Substitutions in a minibinder against an actinomycete redoxin family protein

Target, a redoxin family protein from Actinomycetes: MSLRAVSTLVAGAVLVLTGCSTGVADGDSEGSEGSTGDGSTGSVATPPETDLAFTAETLDGSPFDGETLAGRPAVLWFWAPWCPTCRAQAPGVSRLAEQYDGQVSVVGVGGLADEGDIRDFAVQVDGPTHLIDEDGEVWRHFGVTAQSTYLVLDADGGVVAEGYLDDHVLADKVEGLVG

Starting binder, 74 residues: SETAEEFVRRAEKYFKENGIDMPPEDMEVFREIAEEYMKEPEWVEIVKNGTEKEIEKAIKQAHKQVKIYVDLHQ

A model of the two together, with the target as the first chain:
């Protein structure tokens, strides 16, 4: 069953790469169907522990247990230190992390670069919990292939938005989850 | 683009010299990533005027993205 590449590769790769806002890396996701509310790909939601069963290293070298995200809305921000769009997103993400501290988990997942470059970018962005994902394991866990991608989760781990979002769209989504 | 083609040529050399196996389909993904990267002036500058070390770093960054894409689409 190696139809993996043929048609999807040509269209998918181009679309993913042409849009810095291509949060829909897998355009054929049943998530569109399961996101009948636009935000939920998990109508058959895996348990929060299953979806959030990952570990990572934080900026300060401490272990991070993904299951600690369960029970609160979360914003996962996948970025690369060389990405201009990601640099432009950083102030807005920082503001949301500060505004909703204690109510929403804002987690930055740095990748697509050497650890040192990821750390250098992360120290400049206050607010988010920063994960250093040099090998892309957290990116793979969530099926993310492109930088400047958000994954917005409700308190049950349901996906309410994914992909690139303008700052105000992201803020509106997060505000809607806090109610 | 001309700079994307140059970046790909530099990457093919890098992969060969370092024993990194890049099947044709993976190299196609790399080429598409290169075209996207060259839409950014910073990347064009690296290919045109960067040091060998800077270009190798850029190649490794693009390669990381290819590996994630390939792993998720197997």
């Amino acid at each position: 069953m190696s139809l993996r590449a043929v048609s999807t590769l040509v269209a998918g790769a181009v679309l993913v790469l042409t849009g810095c806002s291509t949060g829909v890396a897998d355009g054929d996701s049943e998530g569109s169907e399961g996101s009948t509310g636009d935000g939920s790909t998990g109508s058959v939601a895996t348990p929060p522990e299953t979806d959030l069963a990952f570990t990572a290293e934080t900026l300060d070298g401490s272990p991070f247990d993904g299951e600690t995200l369960a029970g609160r809305p979360a914003v996962l921000w996948f970025w690369a230190p060389w990405c201009p769009t990601c640099r432009a997103q950083a102030p807005g993400v920082s503001r949301l992390a500060e505004q909703y501290d204690g109510q929403v988990s804002v987690v930055g997942v740095g990748g697509l670069a050497d650890e040192g470059d990821i750390r250098d970018f992360a120290v400049q962005v206050d607010g988010p919990t920063h994960l250093i994902d040099e090998d892309g394991e957290v990116w793979r866990h969530f099926g993310v292939t492109a930088q400047s991608t958000y994954l917005v989760l409700d308190a049950d781990g349901g996906v309410v938005a994914e992909g690139y979002l303008d700052d105000h769209v992201l803020a509106d989504k997060v505000e809607g989850l806090v109610g | 683009s001309e700079t994307a083609e140059e970046f790909v040529r530099r990457a093919e050399k890098y992969f060969k010299e370092n024993g990194i196996d890049m099947p044709p389909e993976d190299m196609e993904v790399f080429r598409e990533i290169a075209e996207e990267y060259m839409k950014e002036p910073e990347w064009v500058e690296i290919v045109k005027n960067g040091t060998e070390k800077e270009i190798e770093k850029a190649i490794k960054q693009a390669h990381k993205q290819v590996k994630i894409y390939v792993d998720l689409h197997q």

In the starting model, the binder's fourth helix lay across the target's L112, A113, W139, R140 and T145, with salt bridges to D117 and R140. Binder residues Y37, W43 and Q61 gathered around the target's exposed W82. All structures and binding effects here were predicted by computation, and none was measured.

Each variant was made from the parent, meaning the best design up to that point, and compared with it. Substitutions always refer to the binder.

Variant 1. D71L and H73D altered the end of helix 4, where D71 formed a salt bridge with target R140 and H73 grazed target T145. Predicted binding was lower. L71 still lay against R140 but could not pair with its charge, a plausible cost. D73 had no steady contact, the pose shifted, and binder E40 left target P84.

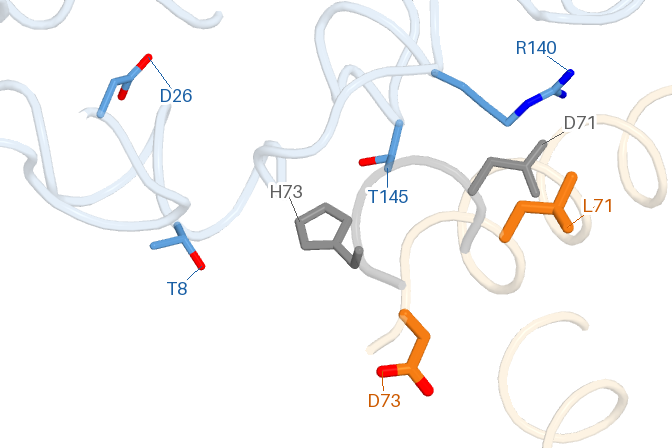
D71L and H73D near target R140 and T145, with old side chains gray, new ones orange and target residues blue. The close-ups each come from a single predicted structure, whose polar contacts are dashed; a bond that most other predictions lack is treated as absent in the text.

Variant 2. E28H replaced a helix 2 residue with no steady target contact. Our calculations indicated that it was roughly neutral toward complex formation. H28 also stayed clear. The pose shifted and binder E40 again left target P84, suggesting that this contact was worth little.

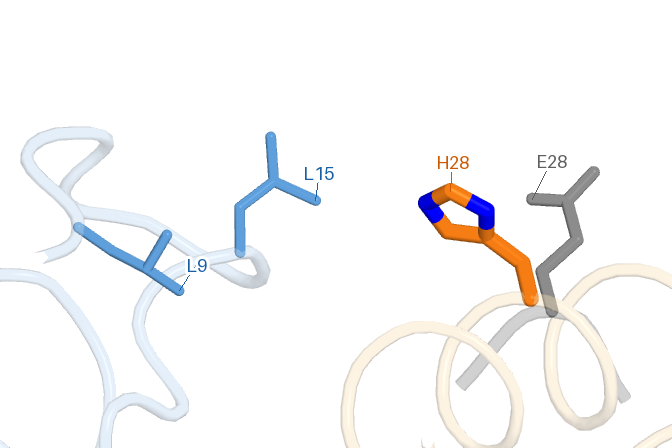
E28H with target L9 and L15.

Variant 3. The binder was changed by V29M in helix 2 and E40L in the following loop. V29 had no steady contact, while E40 rested on target P84. The predicted result was impaired binding. In a shifted pose, M29 gained no contact and L40 only brushed P84. Leucine may have fitted poorly there, but the two effects could not be separated.

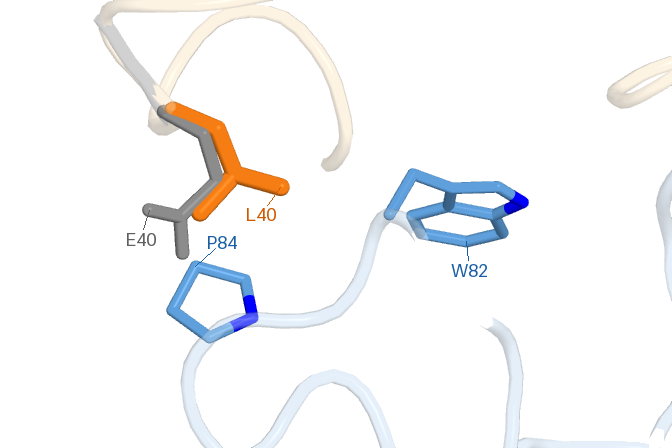
E40L with target W82 and P84.

Variant 4. E32Y and I68T were made together. E32, in helix 2, skimmed target L9 and V10, and I68, in helix 4, packed against target W139, R140 and T145. Predicted binding was far lower, and the complex could not be modelled with confidence. The smaller, more polar threonine may have covered that patch poorly, although Y32 could also have contributed.

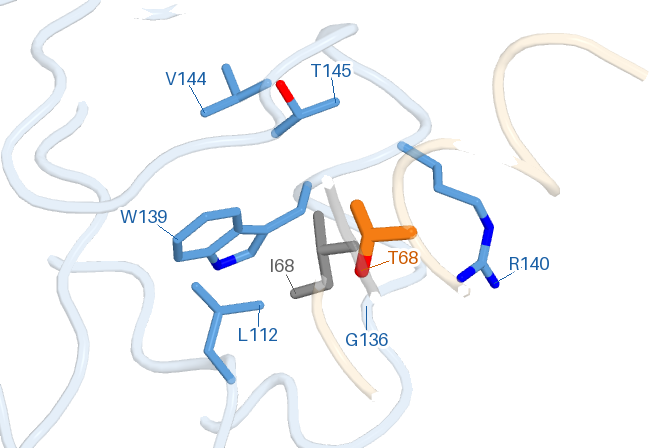
I68T with target W139, R140 and T145.

Variant 5. Q61Y and D71N replaced the helix 4 residues that lay against target W82 and bridged to target R140, respectively. Our calculations indicated that the pair strongly disfavored complex formation. No reliable pose emerged. Crowding by the tyrosine ring and loss of the charge at position 71 were both possible causes.

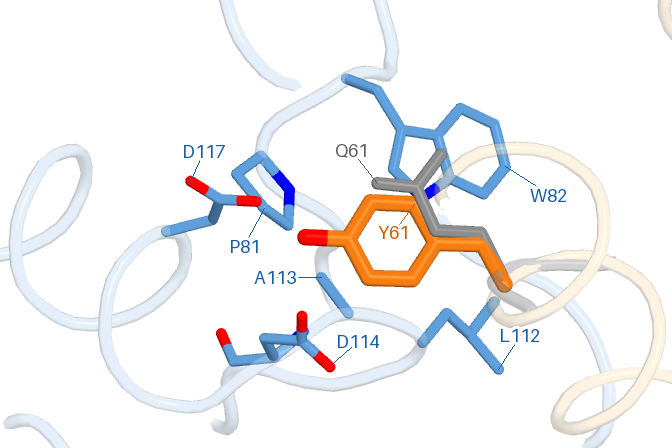
Q61Y with target W82, L112 and A113.

Variant 6. The binder was changed by E25F, at a helix 2 position without a steady target contact. No net effect on binding was predicted. F25 found no partner either, so its added hydrophobic surface apparently went unused.

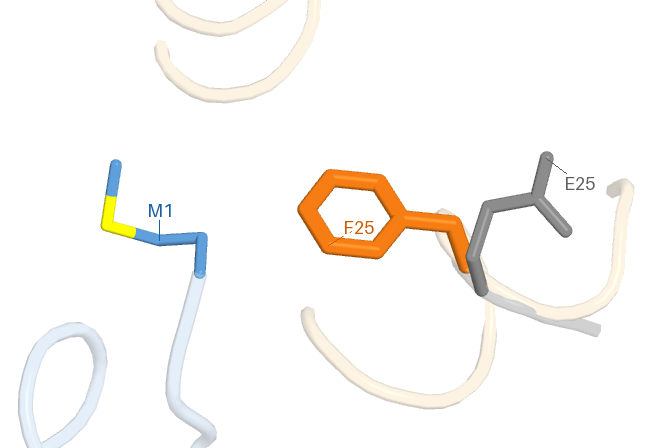
E25F with target M1.

Variant 7. I68D put an acid in place of the isoleucine that contacted target W139, R140 and T145. Predicted binding was far lower, with no dependable pose. This single substitution showed how sensitive position 68 was. Despite the nearby arginine, the patch probably needed nonpolar packing, and burying a carboxylate is costly.

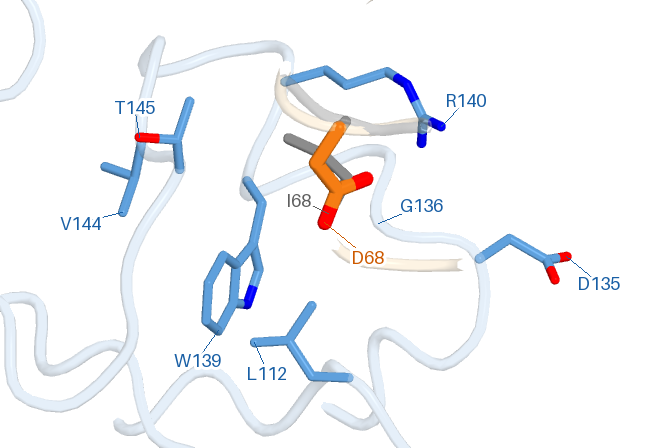
I68D with target W139, R140 and T145.

Variant 8. E40Y and Q61N changed the loop residue on target P84 and the helix 4 residue on target W82. Our calculations indicated that the pair favored complex formation, and this variant became the parent. In a shifted pose, Y40 packed on P84, while N61 kept W82 and added target L112 and A113. Aromatic rings pack well on proline, and the shorter amide may have let helix 4 settle closer, but neither substitution was tested alone.

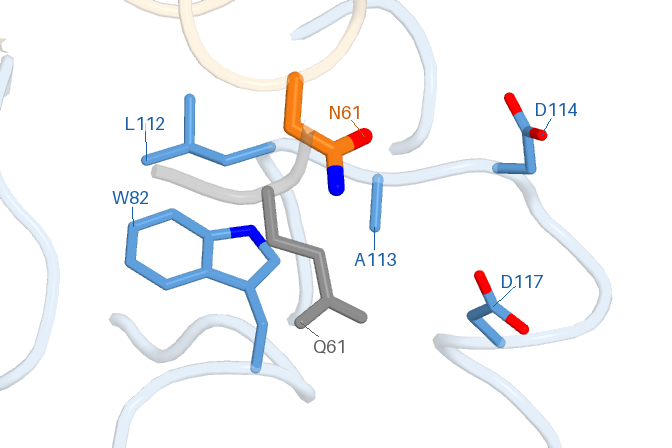
Q61N with target W82, L112 and A113.

Variant 9. The binder was changed by E36A, trimming a helix 2 glutamate that just reached target S7. The computed effect on binding was negligible. A36 had no steady contact and the pose shifted, so the touch on S7 seemed dispensable.

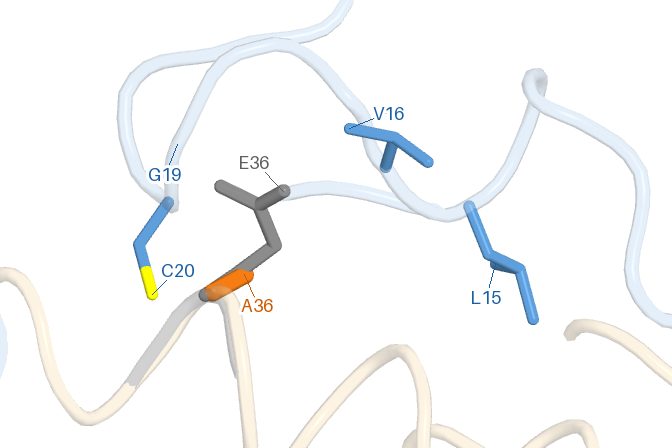
E36A with target L15, V16, G19 and C20.

Variant 10. E36T and Y69K replaced that same glutamate and a helix 4 tyrosine lying on target T145. Predicted binding was far lower. The binder took a different pose, with T36 making no steady contact and K69 still on T145. Because position 36 had tolerated alanine, exchanging the ring for a charged chain at 69 was the likelier cause, though it was not isolated.

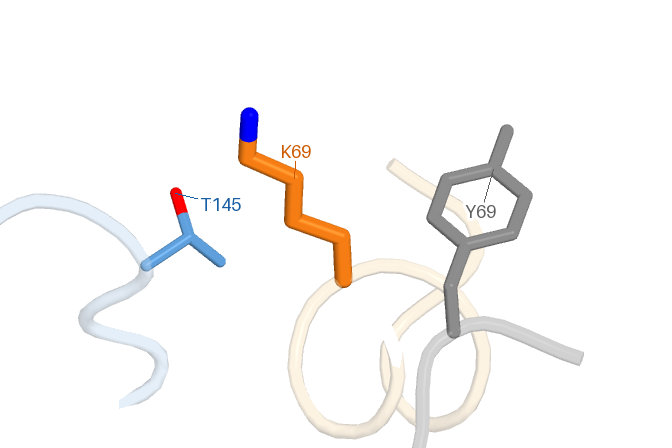
Y69K with target T145.

Variant 11. Y69E alone replaced the tyrosine on target T145 with an acid. Our calculations indicated that it disfavored complex formation. E69 still reached T145 in a shifted pose, so contact by itself was not enough. Together with the lysine result, this suggested a preference for an uncharged ring over a flexible side chain of either charge.

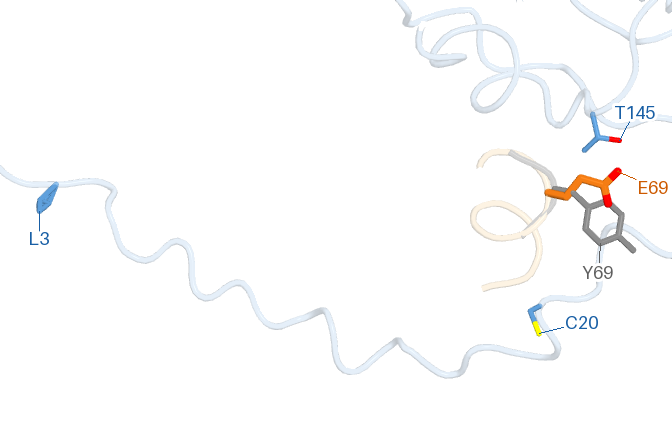
Y69E with target L3, C20 and T145.

Variant 12. The binder was changed by K39S in helix 2 and H73Q in helix 4, neither position having a steady contact in this parent. Essentially no net effect on binding was predicted. The pose shifted, but both new residues stayed off the target, which probably explained the tolerance.

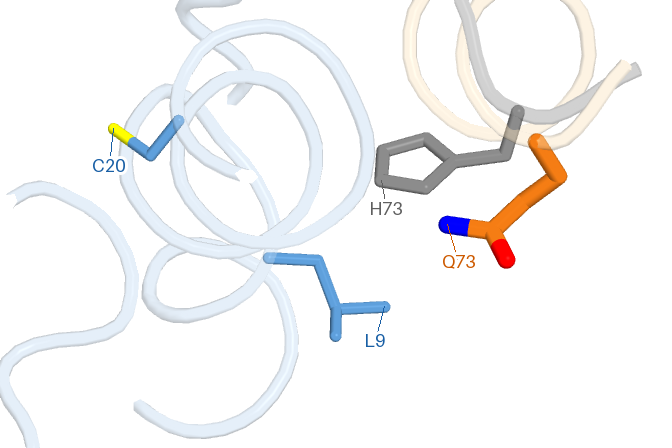
H73Q with target L9 and C20.

Variant 13. W43L reduced the size of a helix 3 residue that packed against target W82. Predicted binding was higher, and this variant became the parent, retaining E40Y and Q61N. L43 kept the W82 contact as the pose shifted. A smaller side chain may have fitted more easily beside the target's indole ring, although the contacts alone did not explain the gain.

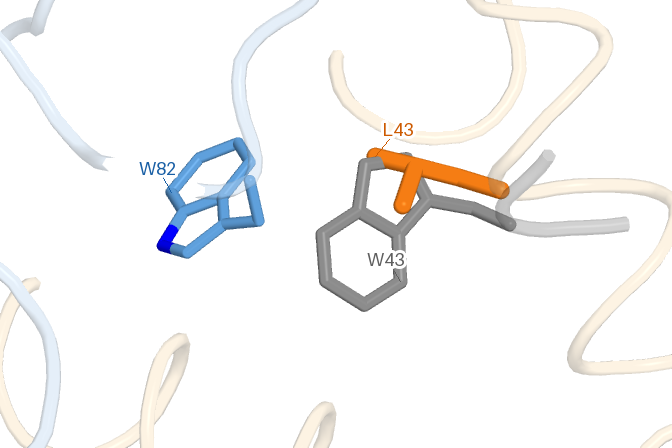
W43L with target W82.

Variant 14. E32N changed a helix 2 residue that now grazed target S7. Our calculations indicated that it was about neutral toward complex formation. After a shift in pose, N32 brushed target V10 instead, apparently trading one marginal contact for another.

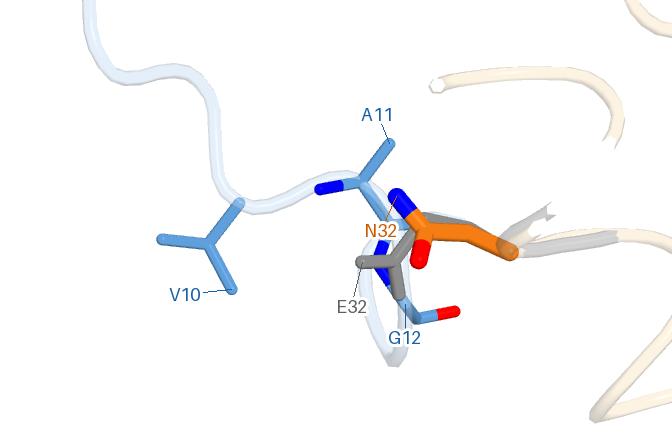
E32N with target V10, A11 and G12.

Variant 15. The binder was changed by I33L, at a helix 2 position with no steady target contact. Binding was predicted to remain much the same. L33 also stayed out of the interface, as expected for a conservative swap there.

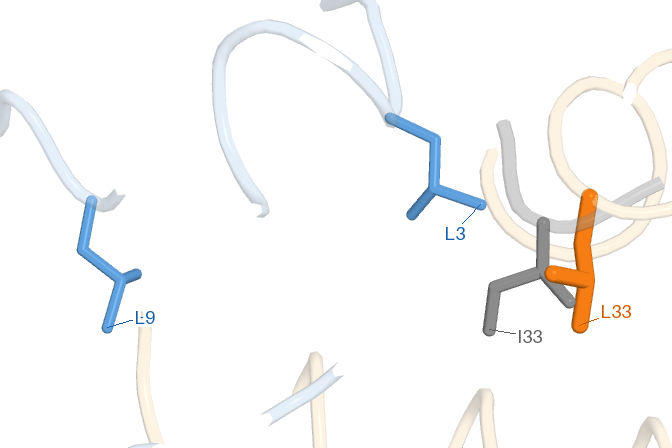
I33L with target L3 and L9.

Variant 16. L43H and Y69F replaced the leucine on target W82 and the tyrosine that, in this parent, touched target L9 and T145. Predicted binding was steady, so the parent was kept. H43 hydrogen-bonded to the W82 backbone and packed on W82 and P84, and binder E42 also reached P84. F69 lay on target L3 and T145. The added contacts brought no net gain. Unless opposing effects cancelled, position 43 accepted another residue smaller than tryptophan, and position 69 did not need its hydroxyl.

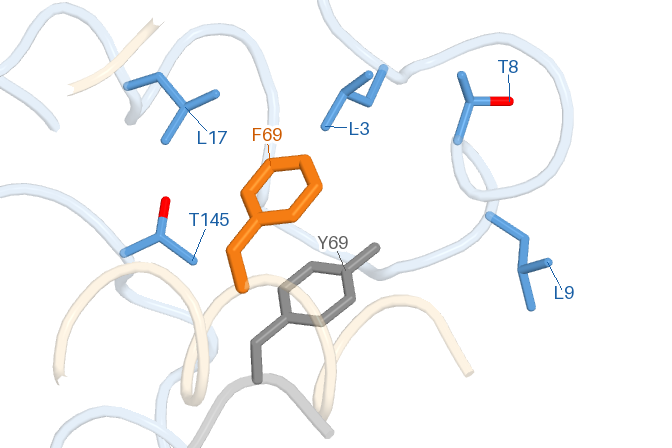
Y69F with target L3, L9 and T145.

Variant 17. V29R and I68M changed a helix 2 residue without steady contacts and the isoleucine on target W139, R140 and T145. Our calculations indicated that the pair disfavored complex formation. M68 kept those partners and R29 gained none, but the pose shifted and binder N61 lost target L112. Flexible methionine may have seated the helix less well than isoleucine. However, both variants altered at position 29 fared worse, so an effect on the binder's own fold remained possible.

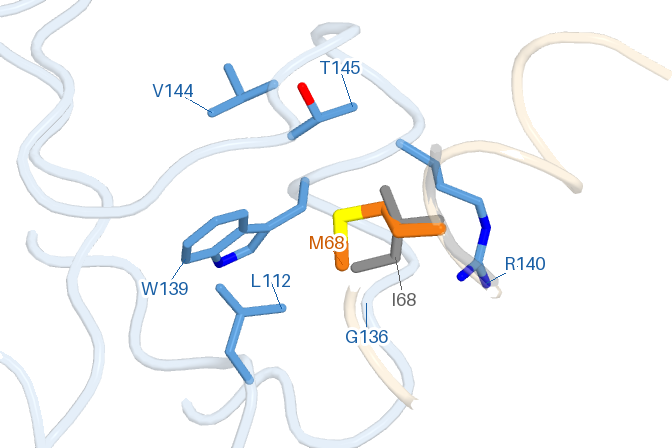
I68M with target W139, R140 and T145.

The best design overall was variant 13, which carried E40Y, W43L and Q61N and was predicted to bind far better than the starting binder.

Final binder: SETAEEFVRRAEKYFKENGIDMPPEDMEVFREIAEEYMKYPELVEIVKNGTEKEIEKAIKNAHKQVKIYVDLHQ

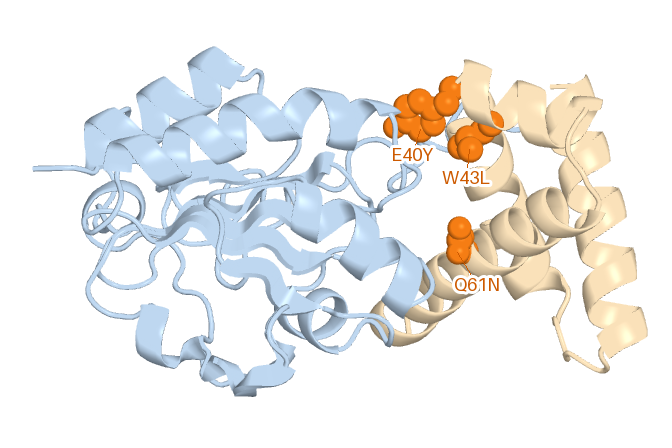
The final complex, with the target pale blue, the binder pale orange and side chains that differ from the start shown as orange spheres.

The final interface was modelled with confidence. Around the target's W82, the predictions favored binder Y37 with moderately sized neighbors: leucine over tryptophan at 43, and asparagine at 61, which also reached target L112 and A113. N61 was favored in combination with Y40, which packed on target P84 and hydrogen-bonded to T85.

Along helix 4, the predictions favored branched, hydrophobic I68 on the target's W139, R140 and T145, an uncharged aromatic at 69 beside T145, and probably an acid at 71 to pair with R140. Several other contacts were never varied. Binder K57 and E42 formed salt bridges with target D117 and R87, Q65 hydrogen-bonded to target Q147 and the T145 backbone, and K64 and L72 packed on target L112 and R140, respectively.

The clearest things to avoid, by these predictions, were an acid at 68 and a charge at 69. Threonine or methionine at 68, tyrosine at 61, leucine at 40, loss of the acid at 71 and changes at 29 were also suspect, though each was seen only in a pair. Single substitutions at the peripheral positions 25, 28, 32, 33 and 36 made little predicted difference.